Design review: a nanobody against a Pseudomonas GAF domain protein

Target, the GAF domain protein: MHQPVPPVQYTPPGLDWLELQAINEVEGLSNVLQLVLLLTGLKFAAIGKFNEENWVAYIVNDEMHLGLEPGSTIPNEVAICTKVMQEHTPLIMPRISDDPAYRSHPNVIKFGLQAYISMPIFLINGEFFGTLCATAPYPADVLGNEKTLDSMKLFSRLSGQLLSLNPAHLA

Starting nanobody: QVQLAESGGGLVQPGGSLRLSCSASGGNFDYMLLGWYRQAPGKQRELVASITEFLYDHTNYADSVKGRFTISRDNVEKRVYLEMNNLKPEDTAVYYCNAKENFKDYWGQGTQVTVSS

Residues are numbered sequentially along each chain, not by an antibody scheme. All structures and outcomes here are computational predictions, and none came from an assay.

The site combined a hydrophobic patch (Pro90, Leu91, Ile92, Met119, Pro120, Phe122) with two helical flanks, one bearing Lys83, Val84 and Glu87, the other Glu146, Leu149, Asp150, Lys153 and Arg157. The starting binder set Tyr31 of CDR1, Phe54 and Tyr56 of CDR2, and Asn102 and Phe103 of CDR3 against this surface. Swaps always refer to the binder.

1. Predicted binding by the E53D variant resembled that of the starting design. The shorter acid in CDR2 kept the salt bridge to target Lys153, suggesting that either length could serve. The starting sequence remained the working design.

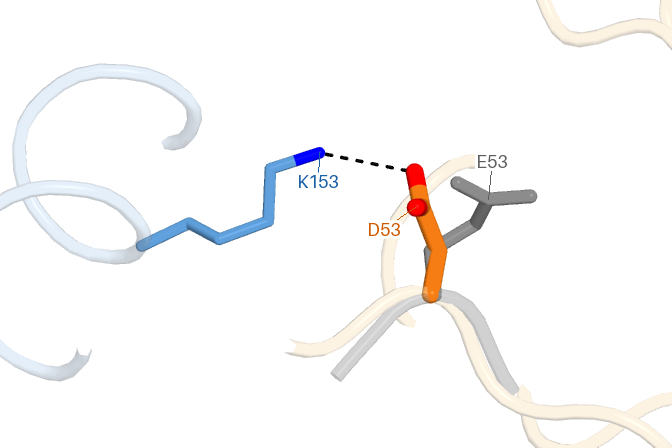
E53D beside target Lys153, with the old side chain gray, the new one orange and target residues blue, as in all close-ups. Dashes in these pictures mark polar contacts in a single prediction; only those that persist from model to model count as bonds in the text.

2. The binder bearing Y31E and L55S was predicted to engage the target less tightly than the working design, and was dropped. Binder Tyr31 had lain against target Ile92, Leu149 and Lys153 and hydrogen-bonded to Asp150, while Leu55 had no steady partner. No reliable pose emerged. Replacing a ring with an acid near target Asp150 was a plausible cause, though the swaps were not separated.

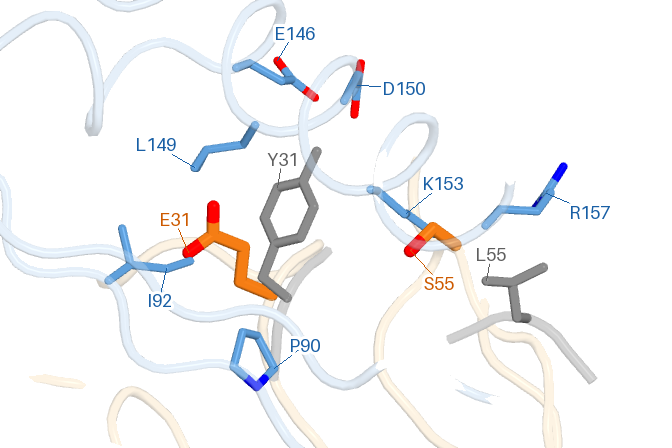
Y31E and L55S laid onto the earlier pose, with target Ile92, Leu149, Asp150, Lys153 and Arg157.

3. Given F103Q, the binder was expected to bind worse, and the swap was not kept. Its Phe103 had nestled among target Lys83, Val84, Glu87 and Leu91, whereas the glutamine variant could not be placed with confidence. A polar amide probably covered their nonpolar atoms poorly.

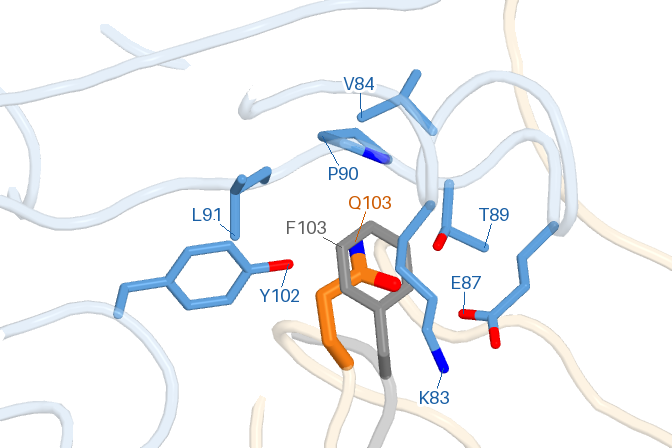
F103Q among target Lys83, Val84, Glu87 and Leu91.

4. The verdict on K100E was destabilizing for predicted binding, so the lysine stayed. Binder Lys100, in CDR3, had formed a salt bridge with target Glu87. The variant's pose was uncertain, but reversing the charge presumably turned attraction into repulsion.

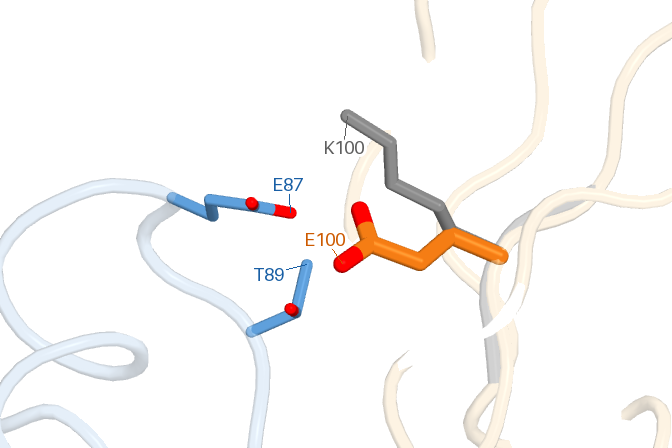
K100E laid onto the earlier pose, near target Glu87 and Thr89.

5. D30N, F54V and F103Y together shifted predicted binding unfavorably and were discarded. Neutralizing binder Asp30 removed an acid near target Glu146, but valine shrank the side chain that had covered target Pro90, Met119, Pro120 and Lys153, and tyrosine added a hydroxyl at position 103. Without a dependable pose or separate tests, no single swap could be blamed.

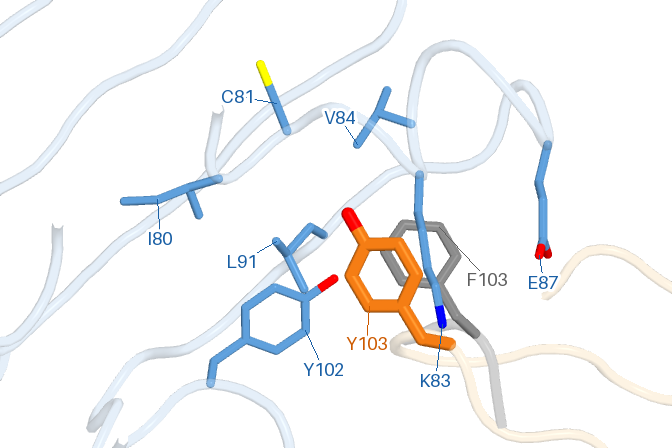
F103Y laid onto the earlier pose, among target Lys83, Val84, Glu87 and Leu91.

6. Modelled binding by the F103E variant trailed that of the working design, which stood. As with glutamine, no convincing pose replaced the ring's packing. This again suggested a need for nonpolar bulk, and the acid may also have been repelled by target Glu87.

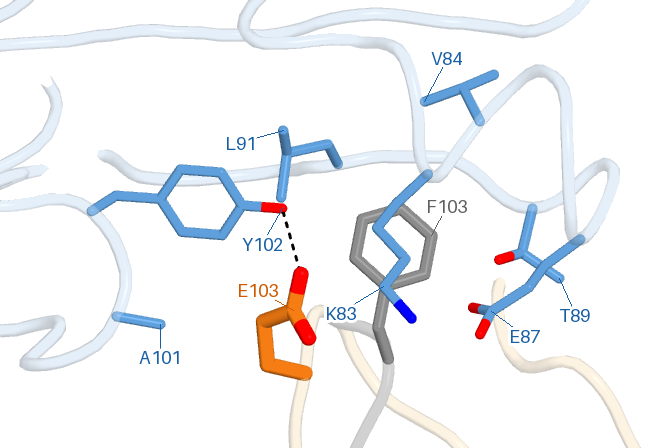
F103E near target Lys83, Val84, Glu87 and Leu91.

7. The binder bearing K100R was predicted to engage more tightly and became the working design. Arginine kept the salt bridge to target Glu87. Elsewhere, binder Tyr31 reached target Pro90, and the backbone of binder Leu55 hydrogen-bonded to target Arg157. The longer side chain may have let the binder settle more snugly.

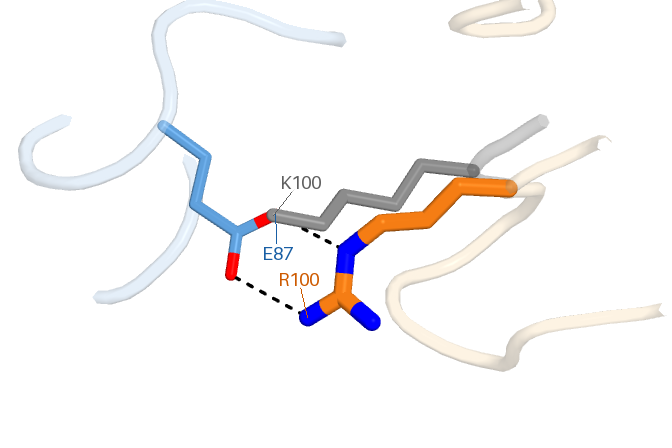
K100R beside target Glu87.

8. With D30H, Y31N and T52E, the binder was expected to bind worse, and none was retained. Binder His30 replaced a likely repulsion from target Glu146 and Asp150 with packing and a hydrogen bond to Asp150. However, Asn31 touched only target Ile92, giving up the tyrosine's hydrogen bonds and its contacts with Pro90, Leu149 and Lys153. Binder position 52 stayed peripheral. The loss at 31 may have outweighed any gain at 30.

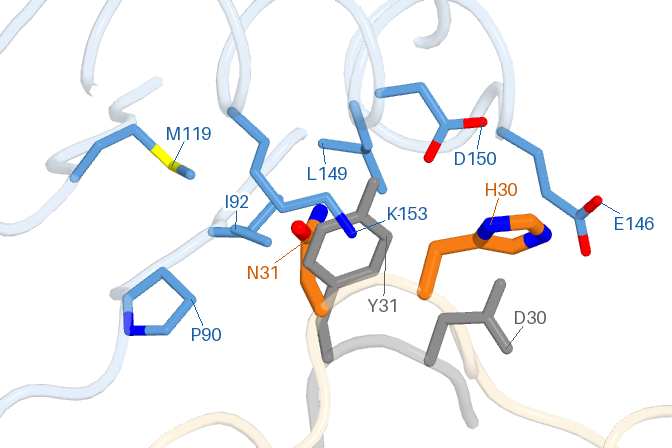
Y31N and D30H near target Pro90, Ile92, Glu146, Leu149, Asp150 and Lys153.

9. N28R with Y31F was strongly stabilizing for predicted binding, and both entered the working design. Binder Asn28 had rested on target Leu149; arginine instead formed salt bridges with Glu146 and Asp150 and hydrogen-bonded to the Glu146 backbone. Binder Phe31 gave up the tyrosine's hydrogen bonds but kept its packing and added target Met119. Binder Asp30 moved away from the target acids and paired with Lys153. The two swaps seemed to suit the acidic flank and the hydrophobic patch respectively, though their shares of the gain were unknown.

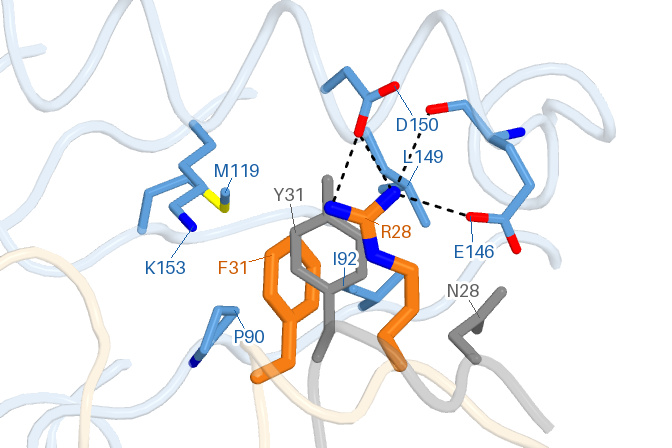
Y31F and N28R with target Pro90, Ile92, Met119, Glu146, Leu149, Asp150 and Lys153.

10. F31Y, Y56L and R100K shifted predicted binding sharply for the worse and were rejected. Binder Tyr31 regained its hydrogen bonds but lost target Met119, and Leu56 lost the old ring's hold on target Phe122 and Gly126. Binder Lys100 still paired with target Glu87. The salt bridges from binder Arg28 to target Asp150 and binder Asp30 to target Lys153 also disappeared, so the damage may have had several sources.

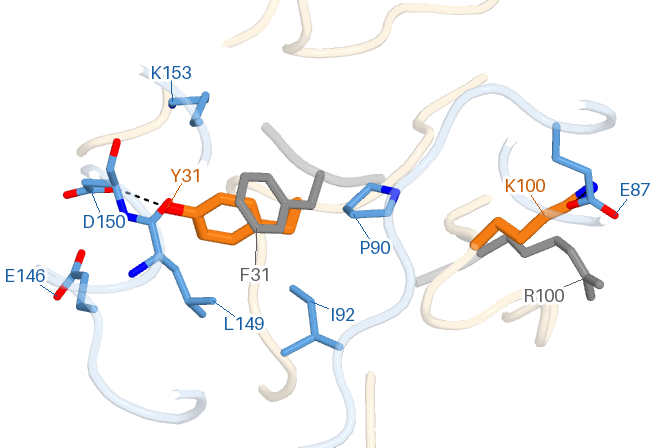
F31Y and R100K with target Glu87, Pro90, Ile92, Leu149, Asp150 and Lys153.

11. Computed binding by the F31V, L55Y and N102L variant fell far short of the working design, which was retained. No pose was trustworthy. Valine offered less surface than binder Phe31, and tyrosine added bulk where Leu55 had met target Phe122, Lys153 and Arg157. Leucine lacked the amide with which binder Asn102 could hydrogen-bond to the backbone of target Ile92. Any of these could have contributed.

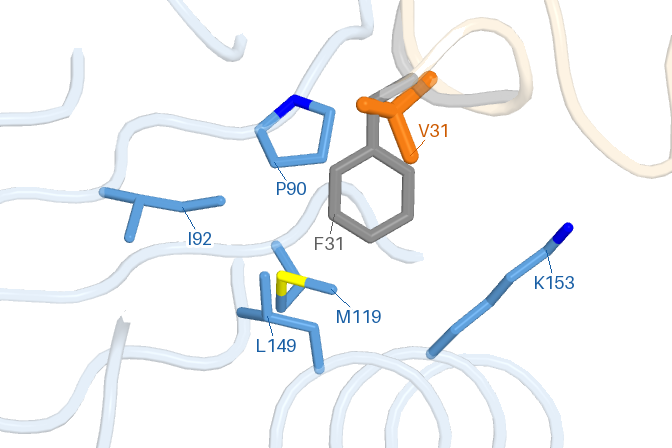
F31V laid onto the earlier pose, among target Pro90, Ile92, Met119, Leu149 and Lys153.

12. The binder bearing R28D was predicted to engage far less tightly, so arginine stayed. Its salt bridges to target Glu146 and Asp150 gave way to an unresolved pose. This lone swap supported the inference that charge mattered here, since an acid facing acids should be repelled.

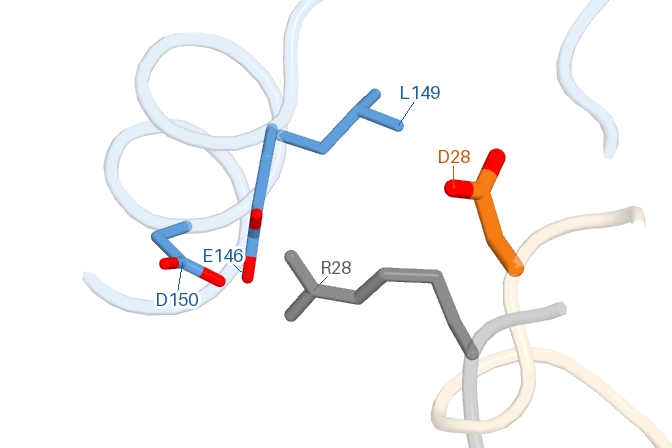
R28D near target Glu146, Leu149 and Asp150.

13. Given T52V, Y56V and H58R in CDR2, the binder was expected to bind better, and this became the working design. Binder Arg58 left the histidine's contact with target Phe122 to lie against His88 and hydrogen-bond to both it and the Gly126 backbone. Binder Val56 held target Phe122 but not Gly126, while Val52 only grazed the surface. The arginine's reach was a plausible source of the gain, but was never tested alone.

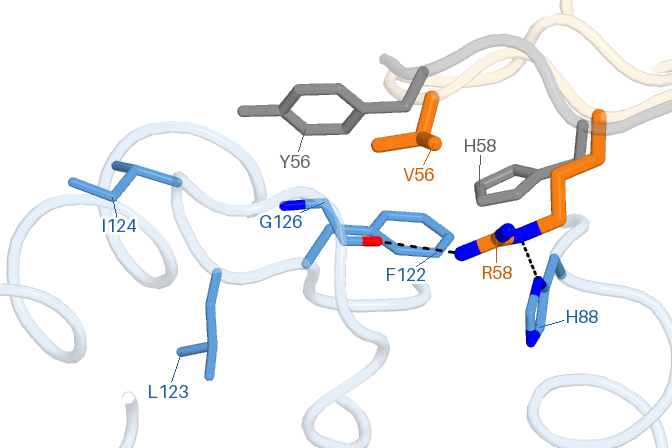
H58R and Y56V near target His88, Phe122 and Gly126.

14. V56A with R100P was judged strongly destabilizing for predicted binding, and neither was kept. Binder Ala56 still touched target Phe122, but Pro100 lost the Glu87 salt bridge and found no other partner. Nearby, binder Asn102 no longer packed against target Ile92, and Phe103 slipped off Val84 and Glu87. Proline was the likelier culprit, perhaps also distorting CDR3.

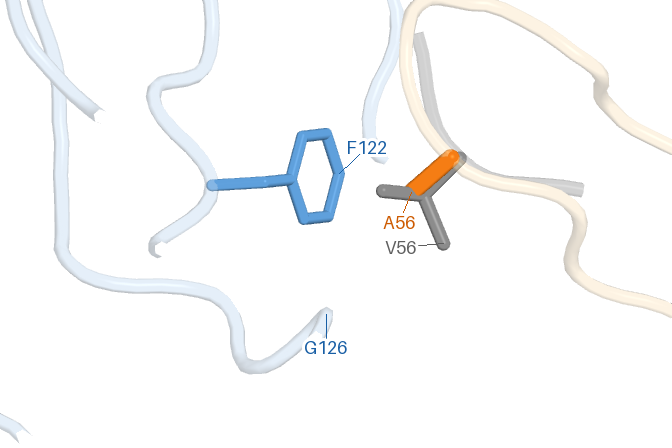
V56A near target Phe122 and Gly126.

15. F31L, L55D and F103V shifted predicted binding steeply downward and were set aside. Binder Asp55 gained a salt bridge to target Arg157 but surrendered the leucine's contacts with Phe122, Lys153 and Ser156. Binder Leu31 touched target Lys153 but lost Ile92 and Met119, and Val103 reached only Lys83. The new charge pair apparently could not repay so much lost packing.

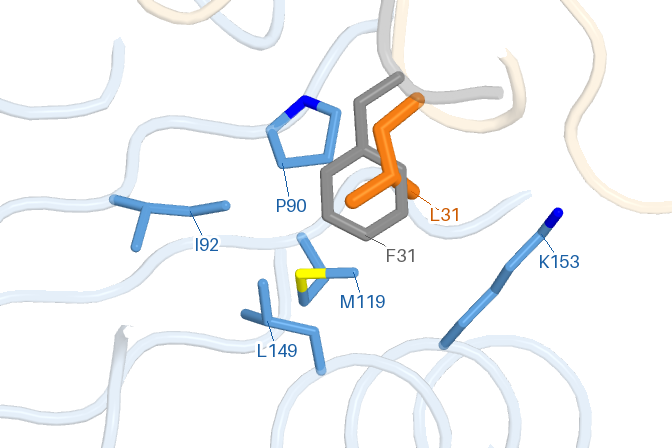
F31L among target Pro90, Ile92, Met119, Leu149 and Lys153.

16. Modelled binding by the V52P and V56R variant lagged far behind the working design, which again stood. Binder Pro52 lost even its glancing contacts, and Arg56 exchanged target Phe122 for Gly126. In CDR1, Arg28 lost its salt bridge to target Asp150, and Asp30 its bridge to Lys153. These distant changes suggested a shifted fit, which either swap might have caused.

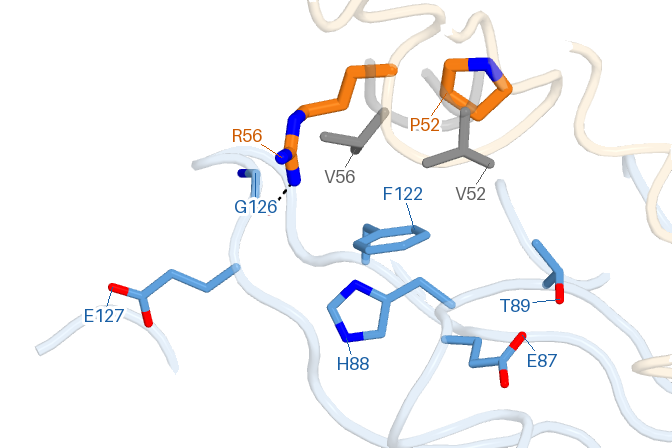
V56R and V52P near target Glu87, His88, Thr89, Phe122 and Gly126.

17. The binder bearing F31I was predicted to engage less tightly, and phenylalanine was retained. Isoleucine kept target Pro90, Ile92 and Leu149 but missed Met119, while binder Arg28 lost its links to target Asp150 and the Glu146 backbone. Hydrophobicity alone seemed insufficient; the ring's reach and shape probably mattered too.

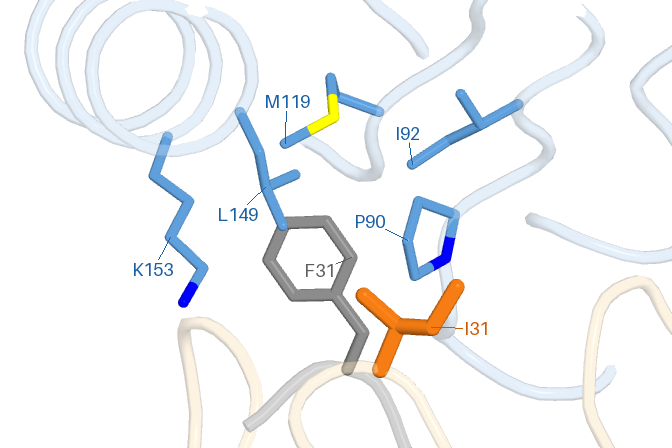
F31I among target Pro90, Ile92, Met119, Leu149 and Lys153.

The best design was that of variant 13, carrying N28R, Y31F, T52V, Y56V, H58R and K100R. It was predicted to bind far better than the start, with a confidently modelled interface.

Final nanobody: QVQLAESGGGLVQPGGSLRLSCSASGGRFDFMLLGWYRQAPGKQRELVASIVEFLVDRTNYADSVKGRFTISRDNVEKRVYLEMNNLKPEDTAVYYCNARENFKDYWGQGTQVTVSS

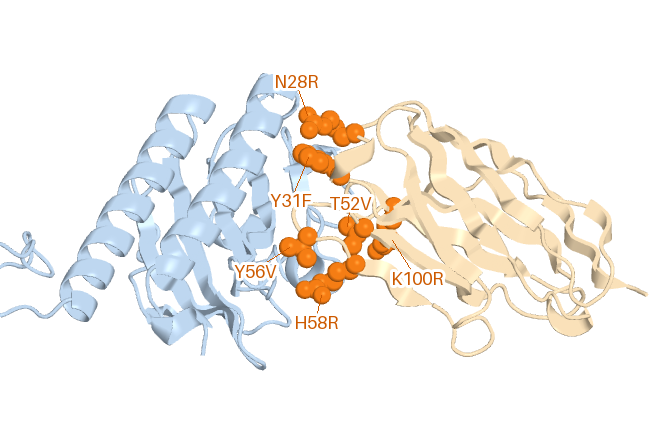
The final complex, with the target pale blue, the binder pale orange and side chains that differ from the start as orange spheres.

For this target, the predictions favored a hydrophobic center with matched charges around it. Phenylalanine suited binder position 31, against target Pro90, Ile92, Met119 and Leu149, and position 103, against Lys83, Val84, Glu87 and Leu91. Binder Phe54, Leu55 and Val56 extended the packing toward target Phe122, and Asn102 bonded to the Ile92 backbone, though none of these four was varied alone. At the rim, the favored design placed arginine at 28 facing target Glu146 and Asp150, at 100 facing Glu87, and at 58 reaching His88 and Gly126, with an acid at 30 facing Lys153.

The predictions disfavored acids at binder positions 28 and 100, polar replacements at 103, and a smaller side chain at 31. Proline at 52 or 100 also looked risky, though each was seen only alongside another swap.